Substitutions in a nanobody designed against a class I cytochrome c

The target was a class I cytochrome c from Pseudomonadota.

Target sequence: MTKGHRALLAAAAAAMLSLPGLAQAGCASGDFTAAQAATGQTLYDANCAACHMTNLSGGSGPALGGAKFKSYLEFTKITGAQLLAFIKSQMPYQAPGSLKSAEYDAIFAHILQQNGYPSGSTKLDAETASCIKMLPYPGKS

Starting nanobody, numbered sequentially rather than by an antibody scheme: QLQLVESGGGLVQAGGSMRLSCAASRNVFFYEVGWHRQAPGKQRELVAKILLEVIEYADSVKGRFTISRDNTKNTVYLQMNSLKVEDTAVYYCAARLYMFPKEYWGQGTQVTVSS

Modelled complex:
Amino acid sequence: MTKGHRALLAAAAAAMLSLPGLAQAGCASGDFTAAQAATGQTLYDANCAACHMTNLSGGSGPALGGAKFKSYLEFTKITGAQLLAFIKSQMPYQAPGSLKSAEYDAIFAHILQQNGYPSGSTKLDAETASCIKMLPYPGKS
Amino acid sequence: QLQLVESGGGLVQAGGSMRLSCAASRNVFFYEVGWHRQAPGKQRELVAKILLEVIEYADSVKGRFTISRDNTKNTVYLQMNSLKVEDTAVYYCAARLYMFPKEYWGQGTQVTVSS
Repeated sequence: MTKGHRALLAAAAAAMLSLPGLAQAGCASGDFTAAQAATGQTLYDANCAACHMTNLSGGSGPALGGAKFKSYLEFTKITGAQLLAFIKSQMPYQAPGSLKSAEYDAIFAHILQQNGYPSGSTKLDAETASCIKMLPYPGKS
Repeated sequence: QLQLVESGGGLVQAGGSMRLSCAASRNVFFYEVGWHRQAPGKQRELVAKILLEVIEYADSVKGRFTISRDNTKNTVYLQMNSLKVEDTAVYYCAARLYMFPKEYWGQGTQVTVSS
């Protein structure tokens, strides 16, 4: 009986049959892959670190981690999808939108990983970014 | 890079209403956009600001002024109701991309409230 209930709960993804309203975030587990974050580190160092520092502490651009970043998230309530869209449209500051969409996805995965957000098996993209909850902030302030 | 142009100022009688517009040269949805004012002989003060879904007002204008944004027109508005003589000032629009130090300012528009 217990194994059947767990199997039914595992198949609850199939019982996530809802009328369109539960077409649901589709959020199964972690919102980016470790492989994306690793690619993102290389891209971040090449395209972002001159302004934001390799340790995300900020310089001529704002901090992308730590207490300042936490305060921004708490004040604005910005969602993961909104933050990714912001980065895609506004960064790099000197050449906004100049990277490929997948490159921005990887850079964002790197930023998320450095801030302690969990990775998993779901590849980050514009559609899955809606699953990313920036709050509560998981990193150290 | 970002240009801001205020309009809509002028002369209005006390108790009247006026709407200011701040037209931006590009989309400012992700900018902190604020209205500031400076009365003669006073320090410039924040009146209202908007960043994403967060709106703040100075205590002196709460309930009388409303900030809003139309992203299709790249424009931020300040609706001013129940105007008082002490609302007389030059009103400036300012914008800053989150946490970047550079602030962009318009040239200002005069609002004069007569008794």

All structures and effects on binding described here came from computational prediction, and none was measured experimentally.

Step 1. The substitution E53D shortened an acidic side chain in CDR2 of the starting nanobody, which served as the reference. That design had no reliable modelled pose, so Glu53 had no assignable contacts. Predicted binding was essentially unchanged, and the substitution was not kept. The variant could not be placed reliably either.

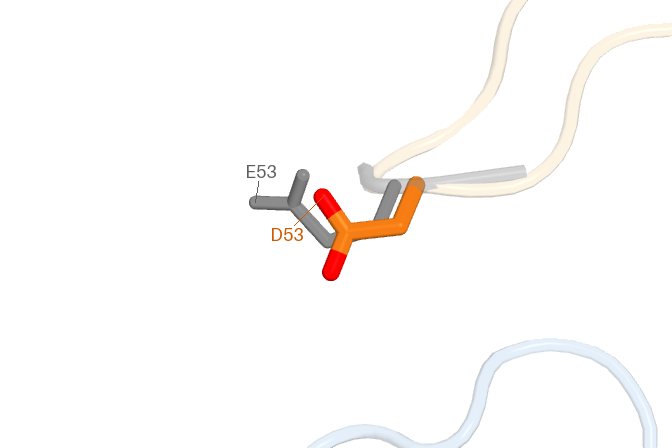
E53D, with no target residue near enough to draw; close-ups show the old side chain in gray, the new one in orange and target residues in blue. In every panel, a dashed line is a polar contact in that particular model; the text counts only contacts that most of the models share.

Step 2. L52F put an aromatic ring in place of CDR2 Leu52, whose contacts were likewise unknown. The variant underperformed the reference in silico and was set aside. Neither design had a dependable pose from which to explain the loss.

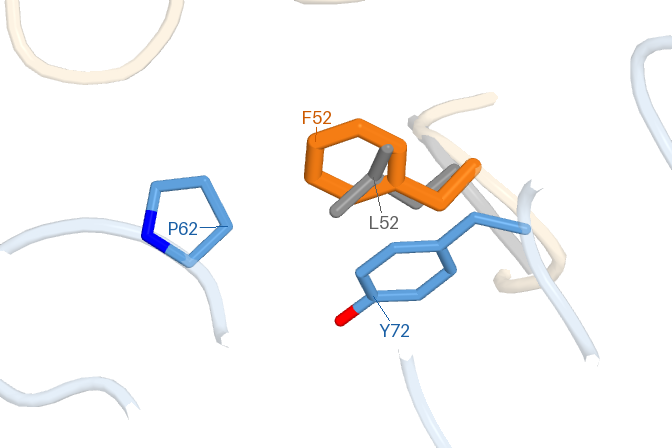
L52F near target Pro62 and Tyr72, with the old binder superimposed on the new pose.

Step 3. In CDR3, P101V replaced the conformationally restricted Pro101, which had no established partner on the target. The substitution was predicted to leave binding about the same, and proline was retained. Freeing the backbone here did not produce a well-defined complex.

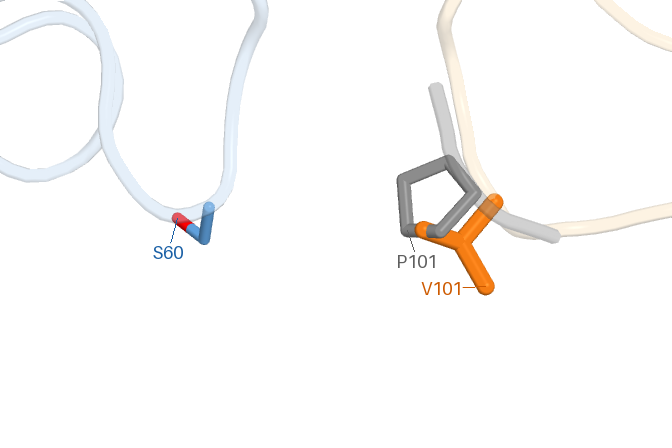
P101V beside target Ser60.

Step 4. F30S and Y31Q exchanged two CDR1 aromatic residues, neither with known contacts, for smaller polar ones. Predicted binding was weaker, so the starting design remained the reference. The pose was still uncertain, and the loss could not be assigned to either substitution.

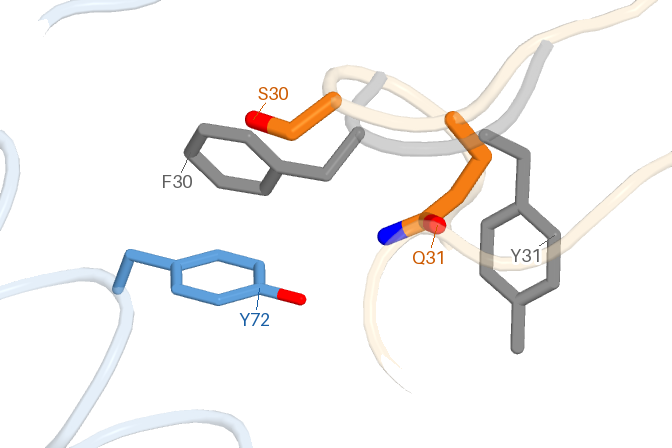
F30S and Y31Q with target Tyr72, the old binder overlaid on the new pose.

Step 5. M99G and F100W removed one CDR3 side chain and enlarged its neighbour; no contacts could be assigned to Met99 or Phe100. The pair was predicted to stabilize the complex greatly, and the variant became the reference. A defined pose emerged in which Trp100 lay against the target's helical Cys51 and His52 and its loop residues Gly61, Pro62, Met91 and Tyr93, while Gly99 grazed target Pro62. The broad indole ring probably suited this largely nonpolar patch, and glycine may have given it the room or backbone freedom to settle there. This step did not separate the two contributions.

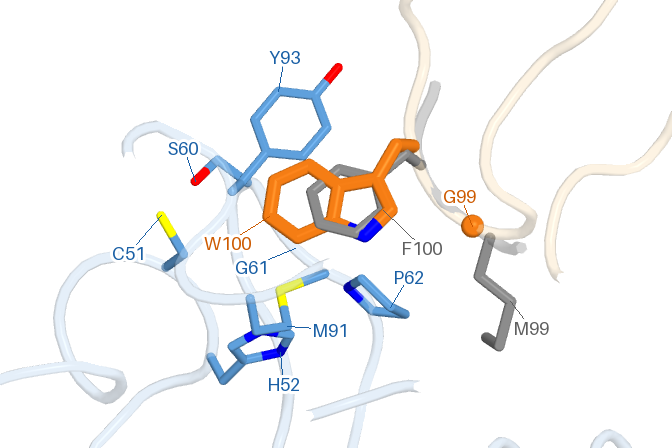
M99G and F100W among target Cys51, His52, Ser60, Gly61, Pro62, Met91 and Tyr93.

Step 6. G99V added a branched side chain at CDR3 Gly99, which had only brushed target Pro62. Predicted binding was much weaker, and glycine stayed. The variant had no reliable pose, suggesting that valine either crowded the target or prevented a loop conformation available to glycine.

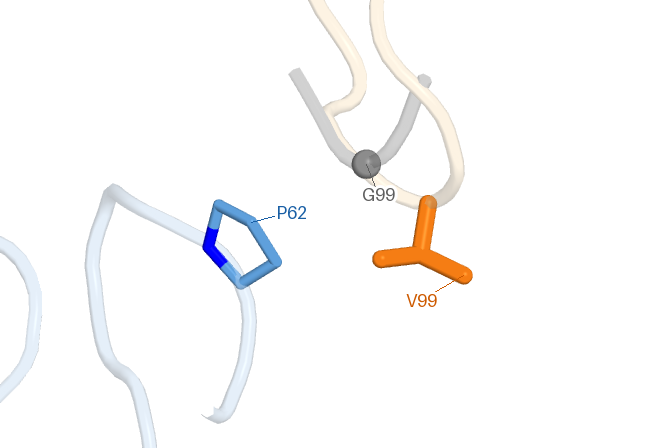
G99V next to target Pro62.

Step 7. F29E in CDR1 was combined with L97F in CDR3. Phe29 had made marginal contact with target Gln82, whereas Leu97 had packed against target Phe86, Gln90 and Tyr93. The combination was predicted to weaken binding and was discarded. In a shifted pose, Glu29 had no consistent partner and Phe97 met target Pro62, Tyr72 and Phe86. Binder Arg26 gained packing against target Tyr93, but binder Phe30 lost target Ala85, and Trp100 lost target Cys51 and Met91. The bulkier residue at 97 may have displaced the nanobody, although an effect of the new charge at 29 could not be excluded.

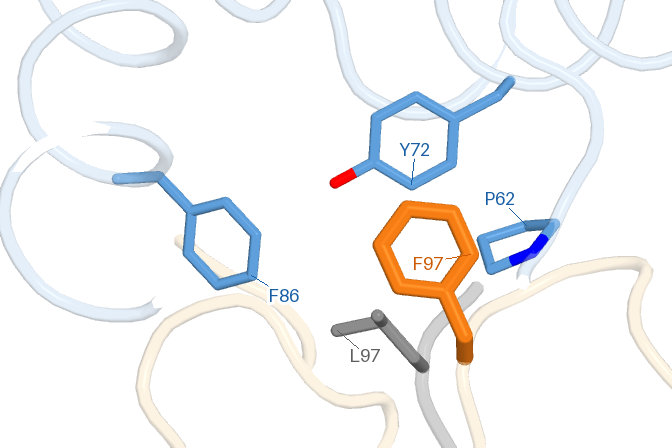
L97F with target Pro62, Tyr72 and Phe86, the old binder superimposed on the new pose.

Step 8. W100Y and K102E both altered CDR3. Trp100 had covered the target patch described in step 5, and Lys102 had lightly touched target Tyr93. The variant underperformed by a wide margin in silico, leaving the reference unchanged. Tyr100 reached only target Gly61 and Pro62, Glu102 made no persistent contact, and binder Phe30 lost its packing against target Gln82. The smaller ring apparently could not span the patch, though the charge reversal may also have contributed.

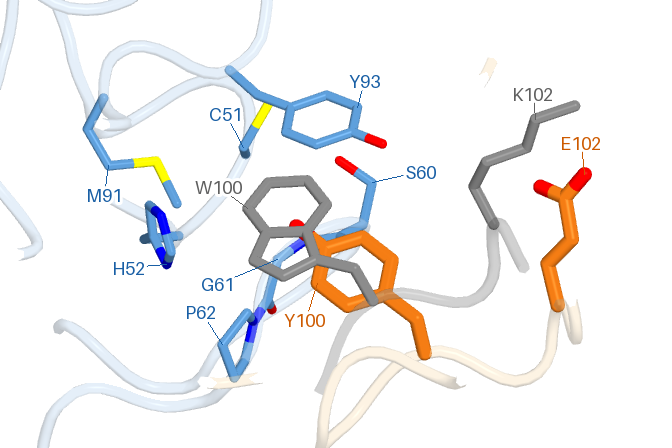
W100Y and K102E with target Cys51, His52, Ser60, Gly61, Pro62, Met91 and Tyr93.

Step 9. L51I in CDR2 was paired with L97F in CDR3. Leu51 had rested on the target's helical Phe75 and Thr76, and Leu97 on target Phe86, Gln90 and Tyr93. The pair was predicted to destabilize the complex and was not carried forward. The pose shifted, with Phe97 again against target Pro62, Tyr72 and Phe86, while Ile51 kept only Thr76. Binder Leu2 gained a backbone hydrogen bond to target Tyr93, and binder Arg26 packed against that tyrosine and hydrogen-bonded to the backbone of target Gln90. However, binder Phe30, Val54 and Trp100 lost target Ala85, Phe75 and Cys51, respectively. The resemblance to step 7 suggested that Phe97 drove the rearrangement, but L97F was never tested alone.

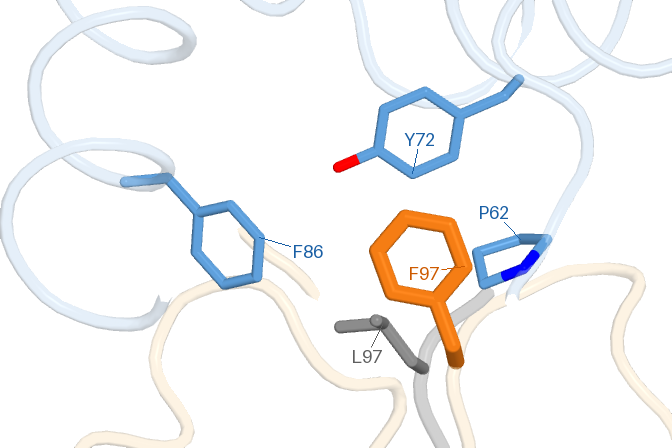
L97F near target Pro62, Tyr72 and Phe86, with the old binder overlaid on the new pose.

Step 10. G99I placed isoleucine at CDR3 Gly99, which sat at the edge of target Pro62. The substitution was predicted to weaken binding sharply and was dropped. As with valine, no dependable pose remained, supporting the inference that this position lacked room for a branched side chain or needed glycine's flexibility.

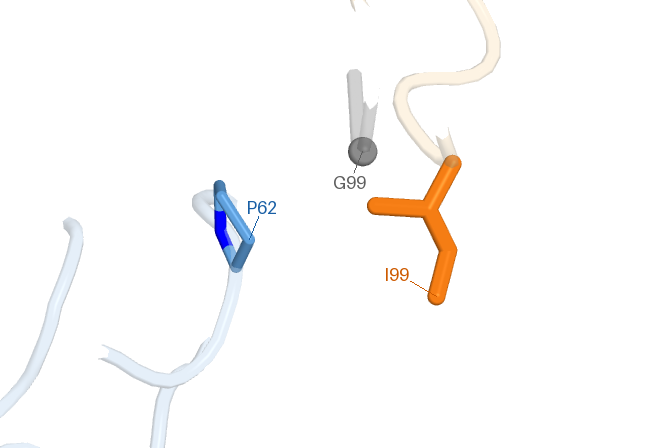
G99I beside target Pro62, with the variant superimposed on the earlier design's pose.

Step 11. W100S substituted a small hydroxyl side chain for the CDR3 indole that had contacted target Cys51, His52, Gly61, Pro62, Met91 and Tyr93. Predicted binding was far weaker, and tryptophan was retained. The nanobody could no longer be placed with confidence. This single substitution isolated the importance of Trp100, which probably anchored the complex by burying surface that serine could not reach.

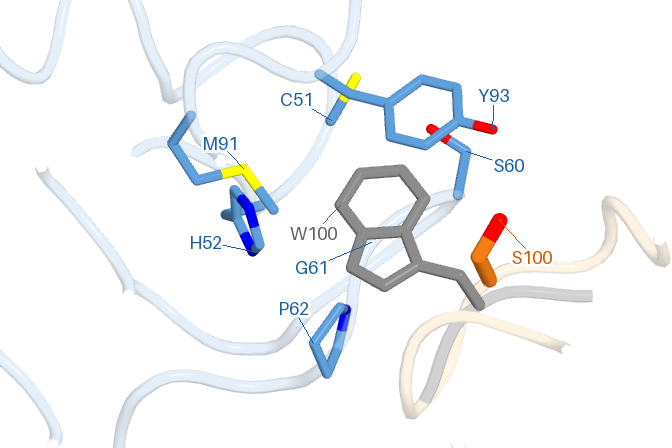
W100S among target Cys51, His52, Ser60, Gly61, Pro62, Met91 and Tyr93.

Step 12. F30V and W100K changed CDR1 and CDR3 together. Phe30 had lain against the target's helical Gln82, Ala85 and Phe86, and Trp100 against the patch around target Pro62 and Met91. The substitutions were predicted to destabilize the complex severely, and neither was kept. No reliable pose was obtained. A flexible, charged lysine was plausibly a poor replacement for the flat indole, in line with step 11, while the effect of Val30 remained unresolved.

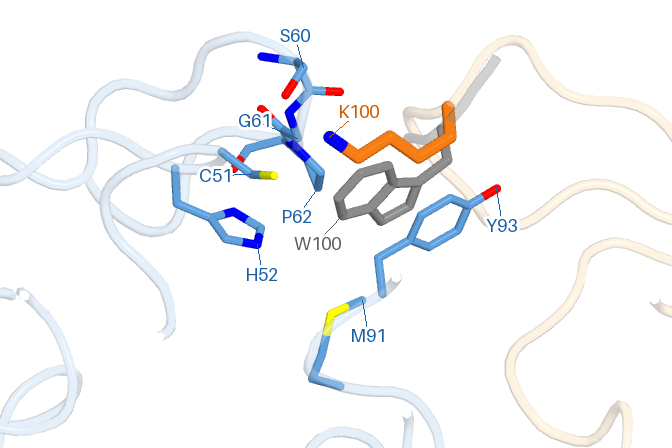
W100K with target Cys51, His52, Ser60, Gly61, Pro62, Met91 and Tyr93, the variant overlaid on the earlier design's pose.

Step 13. L52F and K102W introduced aromatic rings into CDR2 and CDR3. Leu52 had packed against target Ile78, a loop residue, and Lys102 had skimmed target Tyr93. In silico, the variant greatly underperformed the reference and was rejected. It had no trustworthy pose to explain the result. Phe52 had also been unfavorable alone in step 2, perhaps because of its bulk, but Trp102 could have added to the loss.

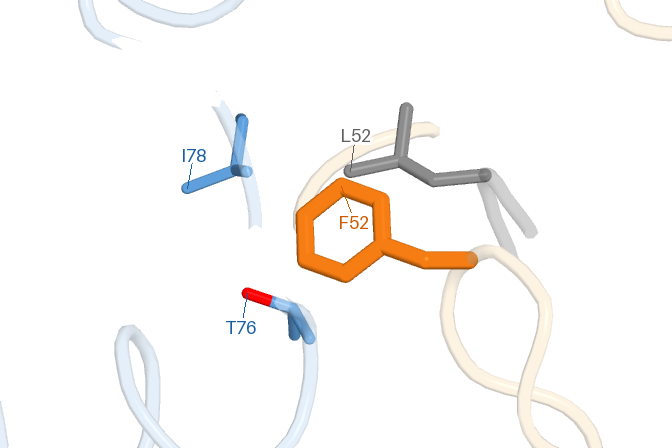
L52F near target Thr76 and Ile78.

Step 14. Y31W enlarged CDR1 Tyr31, which had made only glancing contact with the target's helical Gln90. Predicted binding was stronger, and the variant became the reference. Trp31 formed a hydrogen bond to Gln90. The indole NH may have been better placed than the tyrosine hydroxyl to donate that bond, while the position remained aromatic.

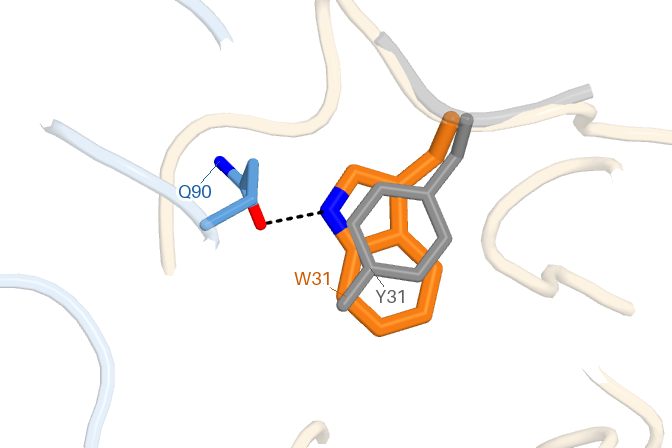
Y31W beside target Gln90.

Step 15. F30G removed the CDR1 ring that had packed against target Gln82, Ala85 and Phe86. The variant outperformed the reference in silico and replaced it. Gly30 only grazed Phe86, but binder Phe29 gained packing against target Ala85 and Phe86, and binder Asn27 gained a backbone hydrogen bond to target Gln90. Glycine probably let the loop rearrange so that the neighbouring ring took over the helix surface and the backbone could make a new polar contact.

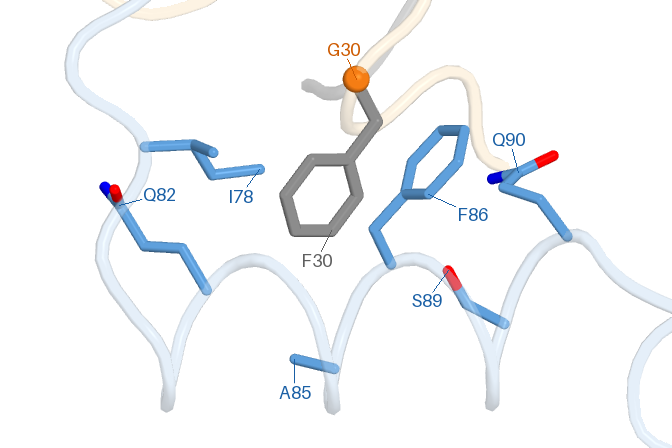
F30G with target Ile78, Gln82, Ala85, Phe86, Ser89 and Gln90.

Step 16. W100P and K102Q were made in CDR3. In this reference, Trp100 contacted target Cys51, Ser60, Gly61, Pro62, Met91 and Tyr93, and Lys102 just reached Tyr93. The pair was predicted to weaken binding greatly and was not adopted. Pro100 had no stable target contact, whereas Gln102 preserved the light touch on Tyr93. Loss of the indole, possibly compounded by proline's backbone restriction, was the likelier cause, although the substitutions were not tested separately.

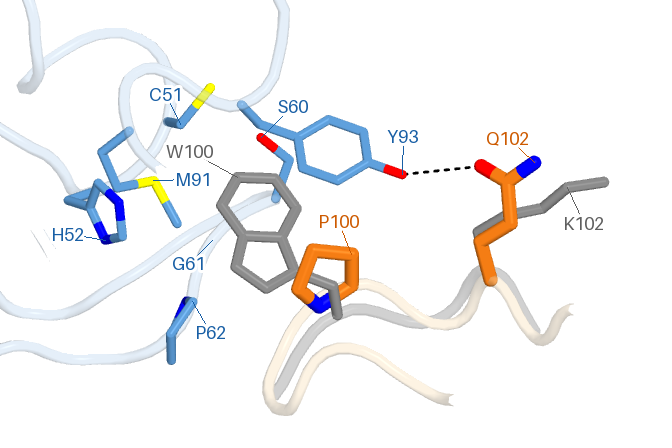
W100P and K102Q among target Cys51, His52, Ser60, Gly61, Pro62, Met91 and Tyr93.

The best design was the reference from step 15, carrying F30G, Y31W, M99G and F100W. Its predicted binding was far stronger than that of the starting nanobody, and its interface was modelled with confidence.

Final sequence: QLQLVESGGGLVQAGGSMRLSCAASRNVFGWEVGWHRQAPGKQRELVAKILLEVIEYADSVKGRFTISRDNTKNTVYLQMNSLKVEDTAVYYCAARLYGWPKEYWGQGTQVTVSS

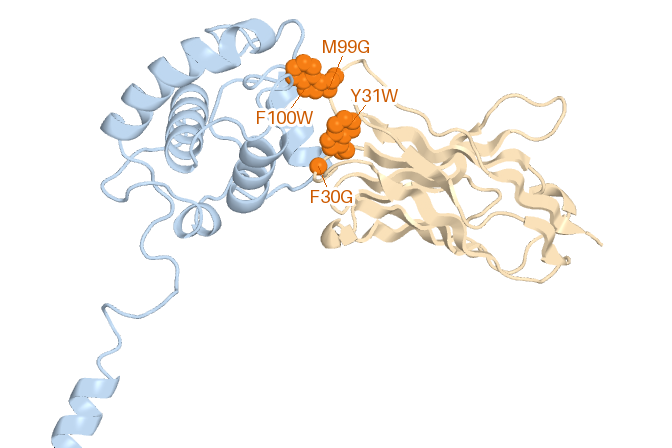
The whole final complex, with the target in pale blue, the binder in pale orange and side chains that differ from the start as orange spheres.

The predictions favored a binder that engaged this target with all three CDRs. In CDR3, they favored tryptophan at 100, spread over target Cys51, Ser60, Gly61, Pro62, Met91 and Tyr93, with glycine beside it at 99. Binder Leu97 added packing against target Phe86 and Tyr93, and binder Tyr98 against target Tyr72. CDR2 supplied moderately sized aliphatic side chains: Leu51 on target Phe75 and Thr76, Leu52 on target Thr76 and Ile78, and Val54 on target Phe75. In CDR1, the favored arrangement had glycine at 30 and the Phe29 ring against target Gln82, Ala85 and Phe86. Target Gln90 was the polar focus, forming hydrogen bonds with binder Arg26 and Trp31 and backbone hydrogen bonds with binder Asn27 and Phe29.

The predictions disfavored branched side chains at binder position 99 and every variant that replaced Trp100, although only serine was tested there alone. Variants with phenylalanine at 52 or 97 also underperformed in silico, the latter always alongside another substitution, so leucine remained the better-supported choice at both positions.